Designing a nanobody against a Chitinophaga excisionase family protein

Our target is an excisionase family DNA binding protein from Chitinophaga, or possibly one domain of it: MESIQIVSLSVAELQQMLDKCAQDAANKAVAHIMAVKHDPNEELTVADLADMFHCSKHTIYRRIKGHKISTVKVGRDIAVKRKFLDLIKKPVVTDK

Our starting nanobody, with both chains numbered sequentially, is: EVQLVESGGGLVQPGGSLRLSCAASDYDVDLLDMGWYRQAPGKGREFVAAIDFYDNIYYADSVKGRFTISRDNSKNTVYLQMNSLRAEDTAVYYCAADEAGSGDYDYWGQGTQVTVSS

Structure prediction before any mutation:
């Protein structure tokens, strides 16, 4: 069993390390989102959006219609361009 | 899953009118591509009218100007108003629906008979 180096930390130092880890994770998540968003014309299907936002396809359809988002056909599905993701996040006034 | 029930068929004289209803359950009709098809005895299924997710309306040339498709979201129902009926309109009329963009209709009603006879 490899030895574990024990480092003595104050409560304040532990809190600063935890805050930095959370901030680094958030920055990495933002960087990954920004890399994915670099193509505003990428087509995301209703199924992709439902998976991405952890909601039903019904919710995605209602947001597309309620926000009057332009769609394109991708195979046998409809899709929205990535530039409309911020609208898809917003609930619609006619939410069921 | 979407369930569709047609009603309003019957016997009518040439020149008469009928209004078909297609009540949907378990899904909002304003989020569906919906259409009416008909099948006369010994013939294949023929497109009649449709209303899509974007509220665009389409008609077959043979019924344009005589038939009107509409949607009532409060009753979750799609209608086909059939005016100036002719003998060639005699058929079983089917309501069909699918989720927007699929291009095929996966859900069908049982059909309702329309007979135009003197």
């Amino acid at each position: 069993m490899e030895s574990i180096q024990i480092v003595s930390l104050s409560v304040a130092e532990l809190q600063q390390m935890l805050d930095k880890c959370a901030q680094d994770a958030a920055n990495k998540a933002v960087a990954h989102i920004m890399a994915v968003k670099h193509d505003p014309n990428e087509e995301l299907t209703v199924a992709d959006l439902a998976d991405m936002f952890h909601c039903s396809k019904h919710t995605i359809y209602r947001r597309i219609k309620g926000h009057k988002i332009s769609t394109v056909k991708v195979g046998r599905d409809i899709a929205v361009k990535r530039k409309f993701l911020d609208l898809i996040k917003k609930p619609v006034v006619t939410d069921k | 899953e979407v369930q569709l029930v047609e009603s309003g068929g019957g016997l009518v004289q040439p020149g008469g009118s009928l209004r078909l209803s297609c009540a949907a359950s378990d899904y909002d009709v304003d989020l569906l591509d919906m259409g009416w098809y008909r099948q006369a005895p010994g013939k294949g299924r023929e497109f009649v009218a449709a209303i899509d997710f974007y509220d665009n309306i389409y008609y077959a040339d043979s019924v344009k100007g005589r038939f009107t498709i509409s949607r009532d979201n409060s009753k979750n129902t799609v209608y086909l108003q059939m005016n100036s009926l002719r003998a060639e309109d005699t058929a079983v009329y089917y309501c069909a629906a699918d989720e927007a963009g699929s291009g095929d209709y996966d859900y069908w009603g049982q059909g309702t008979q329309v007979t135009v006879s003197s």

Every structure and binding outcome you will hear about is a computer prediction, not a measurement.

We begin with p.Phe53Met/p.Glu99Arg, which I'd call a predicted loser against the starting design. Phe53, in the binder's CDR2, rests against the target's Tyr61, Ile64 and Lys65, while Glu99, in CDR3, forms a salt bridge with target Lys57. Methionine gives up the flat ring, and arginine reverses the charge. Either could hurt, but the model finds no reliable placement for this variant, and we keep the starting design.

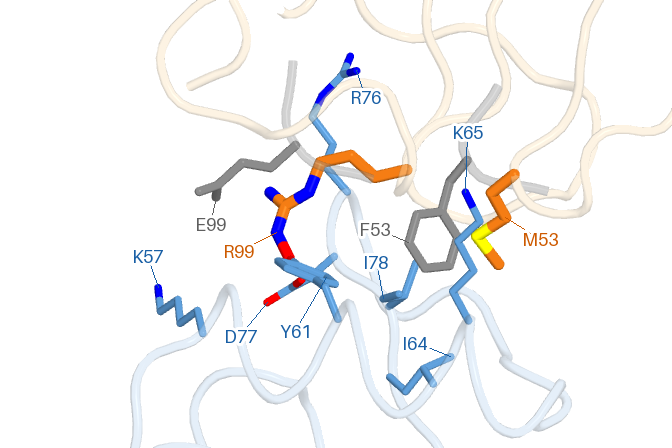
The p.Phe53Met/p.Glu99Arg sites with target Lys57, Tyr61, Ile64 and Lys65, showing old side chains in gray, new ones in orange and target residues in blue. Throughout, dashed lines are the polar contacts of just the one model drawn; the text follows the consensus of the predictions, so the two can differ.

In the modelled complex, p.Ala100Pro/p.Asp104Glu is predicted to bind more favorably than the starting design. In CDR3, Ala100 only grazes the target's Tyr61 and Ile78, whereas proline settles against both. Its ring offers more nonpolar surface and may also stiffen the loop. Binder position 104 just brushes target Arg76 with either acid, so proline is the likelier contributor. This variant becomes the current lead.

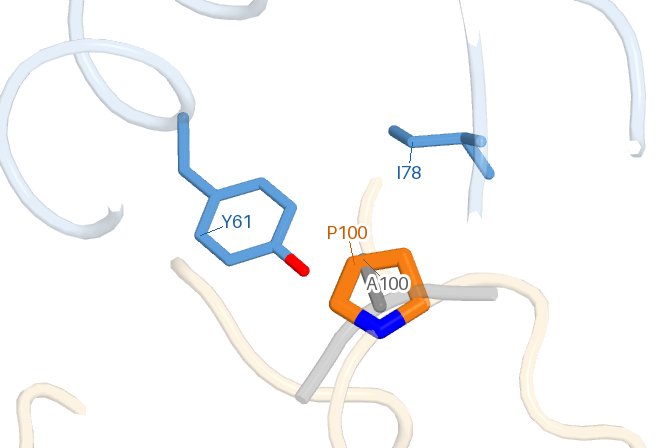
The p.Ala100Pro mutation with target Tyr61 and Ile78.

Were the binder to take on p.Leu31Asn/p.Glu104Phe, we would expect a large loss of binding. Leu31, in CDR1, nestles among the target's His58, Tyr61, Arg62 and Lys65, where a small polar amide seems a poor substitute. Phenylalanine also removes a negative charge near target Arg76. With no trustworthy pose we can't separate these effects, and the lead stands.

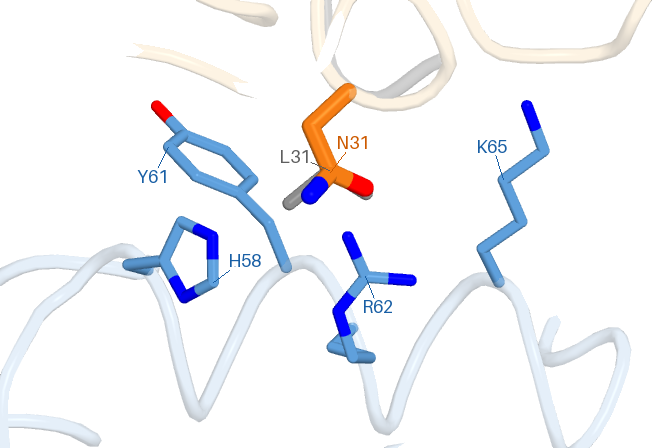
The p.Leu31Asn mutation laid onto the earlier design's pose, with target His58, Tyr61, Arg62 and Lys65.

The p.Glu99Leu/p.Ser102Asn variant probably binds worse, going by the model. In the current lead, Glu99 pairs with target Lys57 and both hydrogen bonds and packs with target Tyr61. Leucine keeps only a glancing touch on that tyrosine. Further along CDR3, a backbone hydrogen bond between Ser102 and target Arg76 gives way to a faint contact with target Lys73. Losing polar contacts with little in return may explain the drop, and we keep neither mutation.

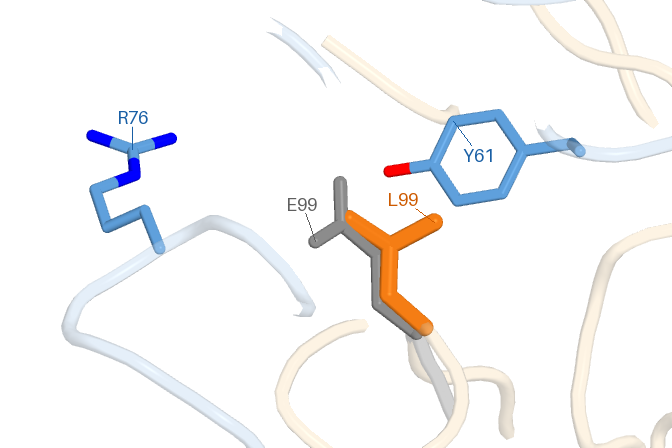
The p.Glu99Leu mutation with target Tyr61 and Arg76, the old binder laid onto the new pose.

Here p.Glu99His/p.Gly103Asp raises predicted binding. Histidine gives up the same contacts that leucine did and only skims target Tyr61. But where the binder's Gly103 had no stable contact, aspartate makes a salt bridge to target Lys73. I infer that the new charge pair outweighs the loss, so Glu99 can be spared. Both mutations go forward.

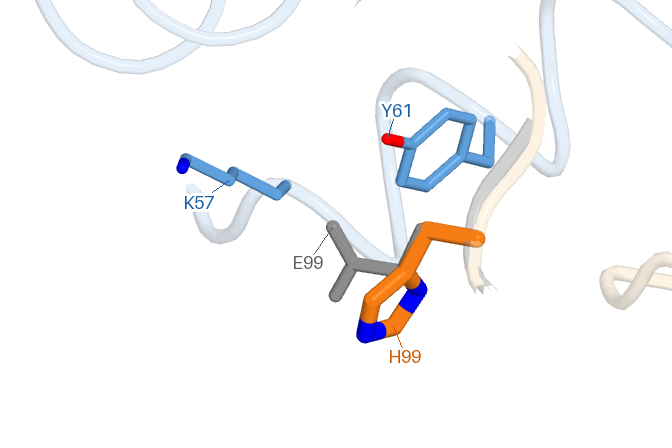
The p.Glu99His mutation with target Lys57 and Tyr61.

I'd call p.Asp33Asn/p.Ser102Arg a predicted winner. Position 33, in CDR1, has no lasting contact before or after. Ser102 now only grazes target Arg76, while arginine lies against it and hydrogen bonds to its backbone. Arginines can stack despite their like charges, and the added contact apparently offsets both that repulsion and a lost salt bridge between binder Asp98 and Arg76. The pair joins the current lead.

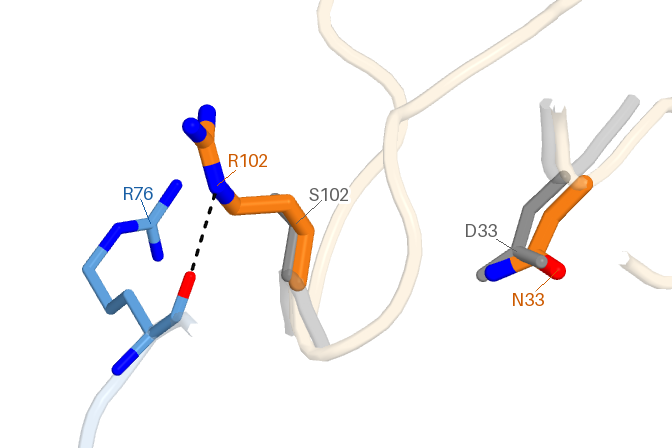
The p.Asp33Asn/p.Ser102Arg mutations with target Arg76.

In simulations, p.Pro100Ala/p.Asp103Thr is predicted to bind far less favorably than the current lead. Alanine still packs against target Ile78 but no longer against Tyr61, and uncharged threonine reduces the salt bridge with target Lys73 to a light touch. This supports our reading of the earlier gains, though it can't tell us which loss matters more. We keep proline and aspartate.

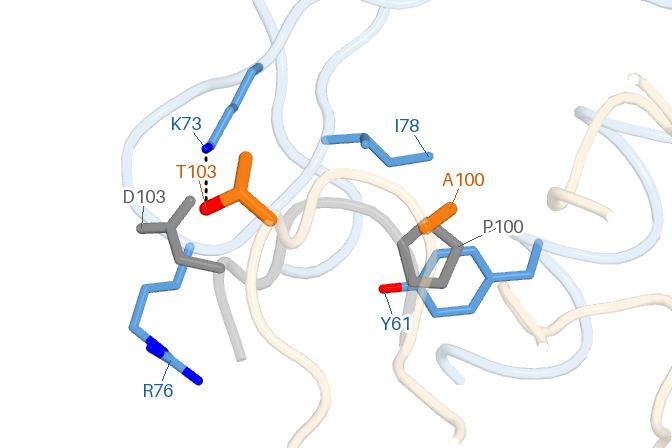
The p.Pro100Ala/p.Asp103Thr mutations with target Tyr61, Lys73, Arg76 and Ile78.

With p.Tyr27Leu/p.Glu104Leu, the expected result is a steep loss of binding. Tyr27, in CDR1, leans on the target's His58, and the shorter, nonaromatic leucine doesn't hold that contact. At binder position 104, the slight touch on target Arg76 disappears along with the negative charge. Either loss could contribute, and the lead is unchanged.

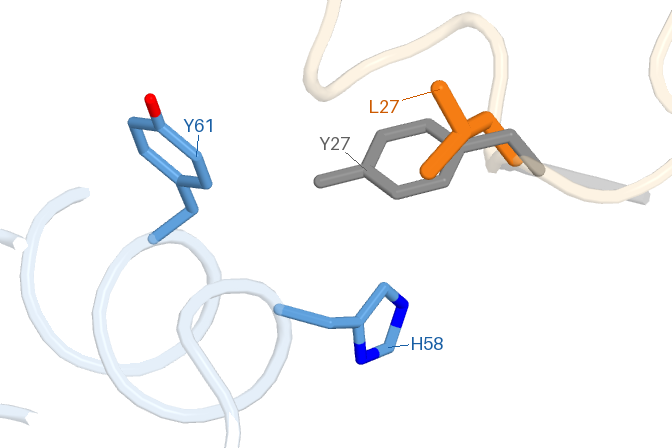
The p.Tyr27Leu mutation with target His58 and Tyr61.

The p.Met34Val/p.Ile57Leu variant probably binds about equally, the model says. Neither binder position, 34 in CDR1 or 57 in CDR2, makes a stable target contact before or after. Exchanging nonpolar side chains there seems tolerated, but with no gain we stay with the current lead.

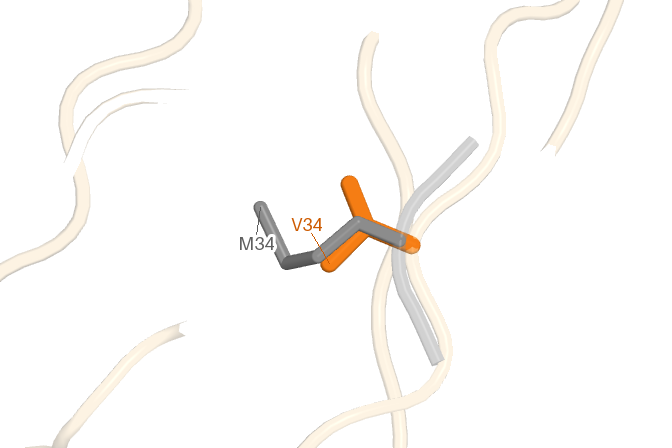
The p.Met34Val mutation, with no target residue close enough to draw.

Here p.Pro100Val/p.Gly101Asn lowers predicted binding sharply. Like alanine, valine packs against target Ile78 but not Tyr61, so being nonpolar appears insufficient. The binder's Gly101 lies lightly along the target's Lys73 and the stretch from Gly75 to Ile78, while asparagine grazes only Lys73. Perhaps a side chain keeps the loop from lying so close. We discard both.

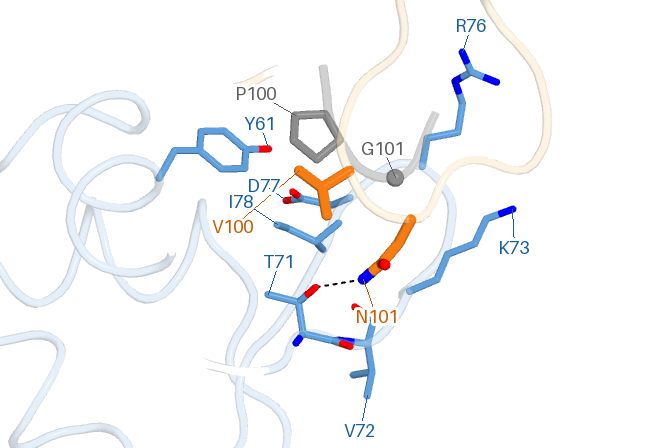
The p.Pro100Val/p.Gly101Asn mutations with target Tyr61, Lys73, Arg76, Asp77 and Ile78.

I'd call p.Phe53Gln/p.Glu104Tyr a loser by a wide predicted margin. Glutamine puts a polar amide where the binder's ring covered target Tyr61, Ile64 and Lys65, and tyrosine removes the acid near target Arg76. No convincing pose emerges, so the lead holds. Notice that each nonacidic replacement at 104 has come with a large loss, but always alongside another plausible culprit.

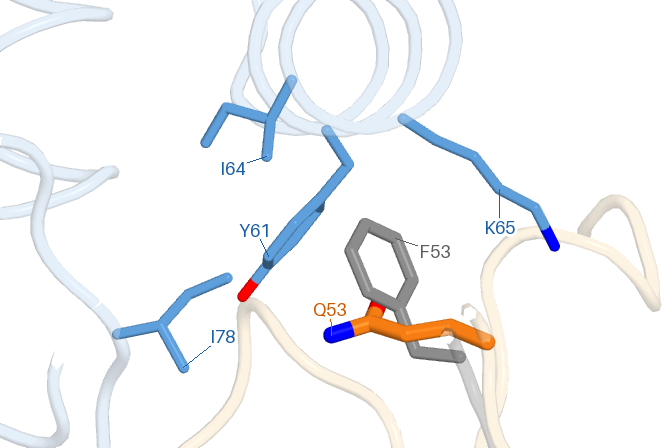
The p.Phe53Gln mutation laid onto the earlier design's pose, with target Tyr61, Ile64, Lys65 and Ile78.

In the computed complex, p.Gly101Tyr/p.Arg102Gln is expected to bind much less favorably than the current lead. Tyrosine brings a bulky ring where glycine skirted the target's loop, and glutamine shortens the side chain that lay against target Arg76. Crowding and lost packing are both plausible, but the model can't place this variant with confidence. We leave it behind.

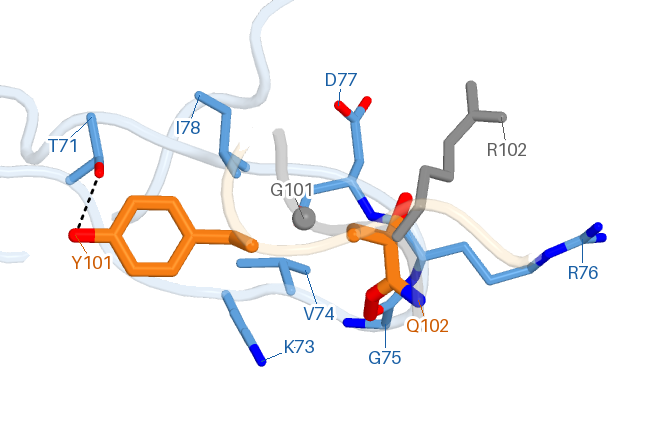
The p.Gly101Tyr/p.Arg102Gln mutations with target Lys73, Gly75, Arg76, Asp77 and Ile78.

Were the binder to adopt p.Asp28Glu/p.Phe53Pro, we would expect binding to fall heavily. Asp28, in CDR1, hydrogen bonds to target His58 and pairs with target Arg62, and glutamate keeps the charge but changes its reach. Proline removes the aromatic ring and may distort a backbone that hydrogen bonds to target Lys65. As with the other Phe53 replacements, there is no dependable pose, and the lead stays.

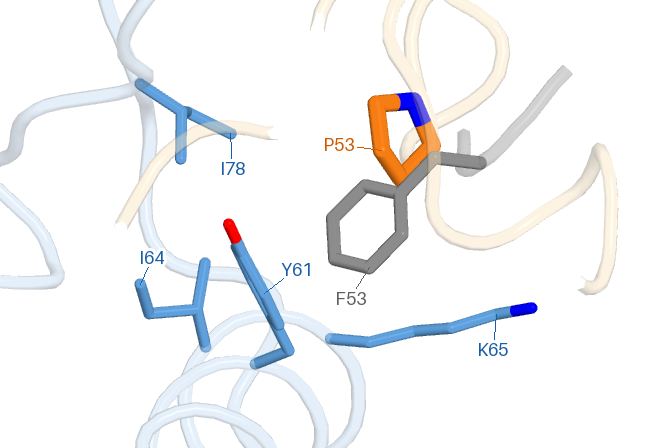
The p.Phe53Pro mutation with target Tyr61, Ile64, Lys65 and Ile78.

The p.Met34Val/p.Asp98Ala variant probably binds better, by the model's estimate. Neither position holds a target contact, since Asp98, at the base of CDR3, has already lost its salt bridge. Yet a backbone hydrogen bond appears between binder Gly101 and target Lys73. Because p.Met34Val was part of a neutral pair earlier, I suspect alanine lets the loop settle differently, though the contacts don't show how. This becomes the current lead.

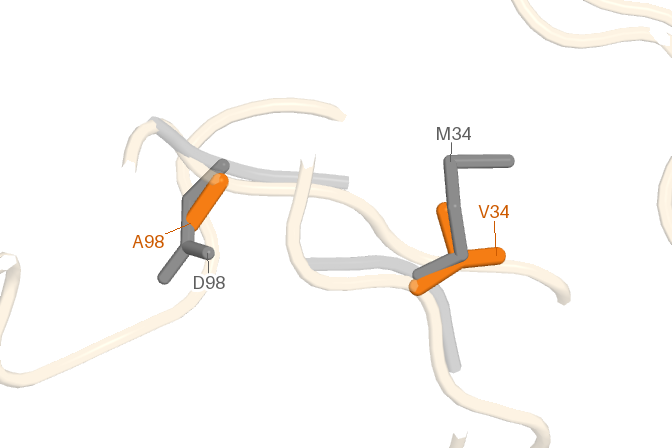
The p.Met34Val/p.Asp98Ala mutations, with no target residue close enough to draw.

Here p.Tyr54Asn/p.Asp55Ser lowers predicted binding. In CDR2, Tyr54 hydrogen bonds to the target's Thr71, and Asp55 forms a salt bridge with its Lys65. Asparagine loses the hydrogen bond, presumably for lack of reach, and uncharged serine only brushes the lysine. Polarity alone seems insufficient, so we retain the originals.

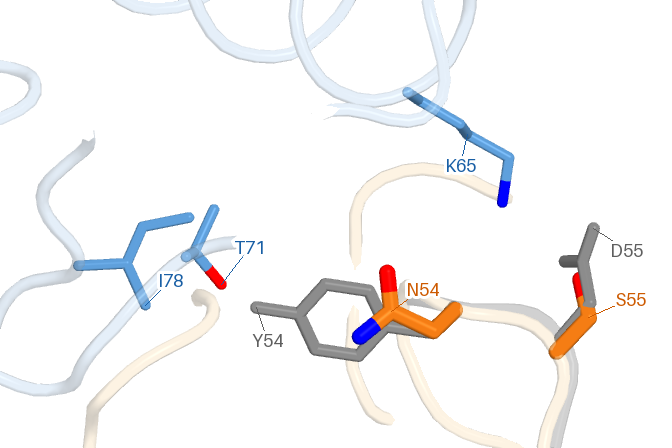
The p.Tyr54Asn/p.Asp55Ser mutations with target Lys65, Thr71 and Ile78.

I'd call p.Gly101Asn/p.Asp103Gly a heavy loser for predicted binding. Asparagine packs against target Ile78, but the backbone hydrogen bond to target Lys73 goes, and glycine at 103 forfeits the salt bridge to that same lysine. Binder Arg102 and Asp106 also lose their hydrogen bond and salt bridge, respectively, to target Arg76. That suggests a wider shift in CDR3, and we keep the current lead.

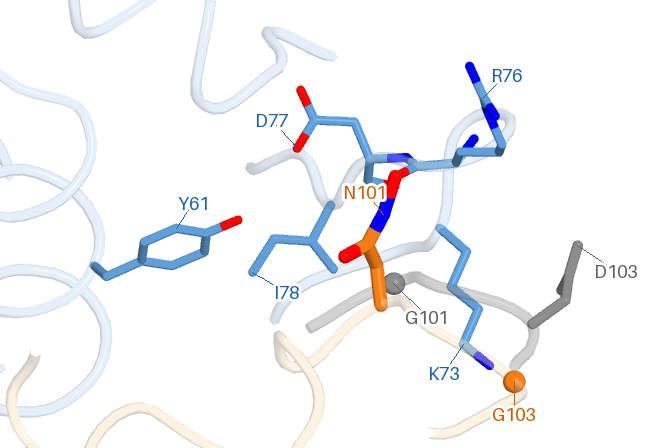
The p.Gly101Asn/p.Asp103Gly mutations with target Lys73, Arg76, Asp77 and Ile78.

Our best design therefore carries p.Asp33Asn/p.Met34Val/p.Asp98Ala/p.Glu99His/p.Ala100Pro/p.Ser102Arg/p.Gly103Asp/p.Asp104Glu. It has a confidently modelled interface and is predicted to bind far better than the starting nanobody.

Its sequence is: EVQLVESGGGLVQPGGSLRLSCAASDYDVDLLNVGWYRQAPGKGREFVAAIDFYDNIYYADSVKGRFTISRDNSKNTVYLQMNSLRAEDTAVYYCAAAHPGRDEYDYWGQGTQVTVSS

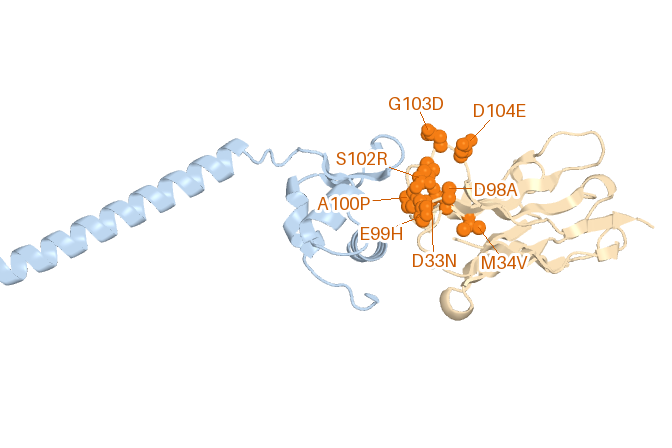
The final complex, with the target pale blue, the binder pale orange and side chains that differ from the start as orange spheres.

So what does this target want? On its helical face, the predictions favor rings and nonpolar packing: binder Tyr27 against target His58, with Leu31 and Phe53 around target Tyr61. They favor acids facing its positive charges, with binder Asp28 and Asp30 meeting Arg62 and Asp55 meeting Lys65, and a long hydrogen-bonding side chain, Tyr54, reaching target Thr71.

In CDR3, they favor Pro100 against target Tyr61 and Ile78, Gly101 and Asp103 engaging target Lys73, and Arg102 and Asp106 engaging target Arg76. An acid at binder position 104 is the cautious choice, though not every acid is needed, since those at 33, 98 and 99 are gone.

The predictions argue against replacing the binder's aromatic contacts or Pro100, making Leu31 polar, adding a side chain at 101, or removing the charge at 55 or 103. Every mutation was tried with a partner, so these preferences for single positions remain inferences.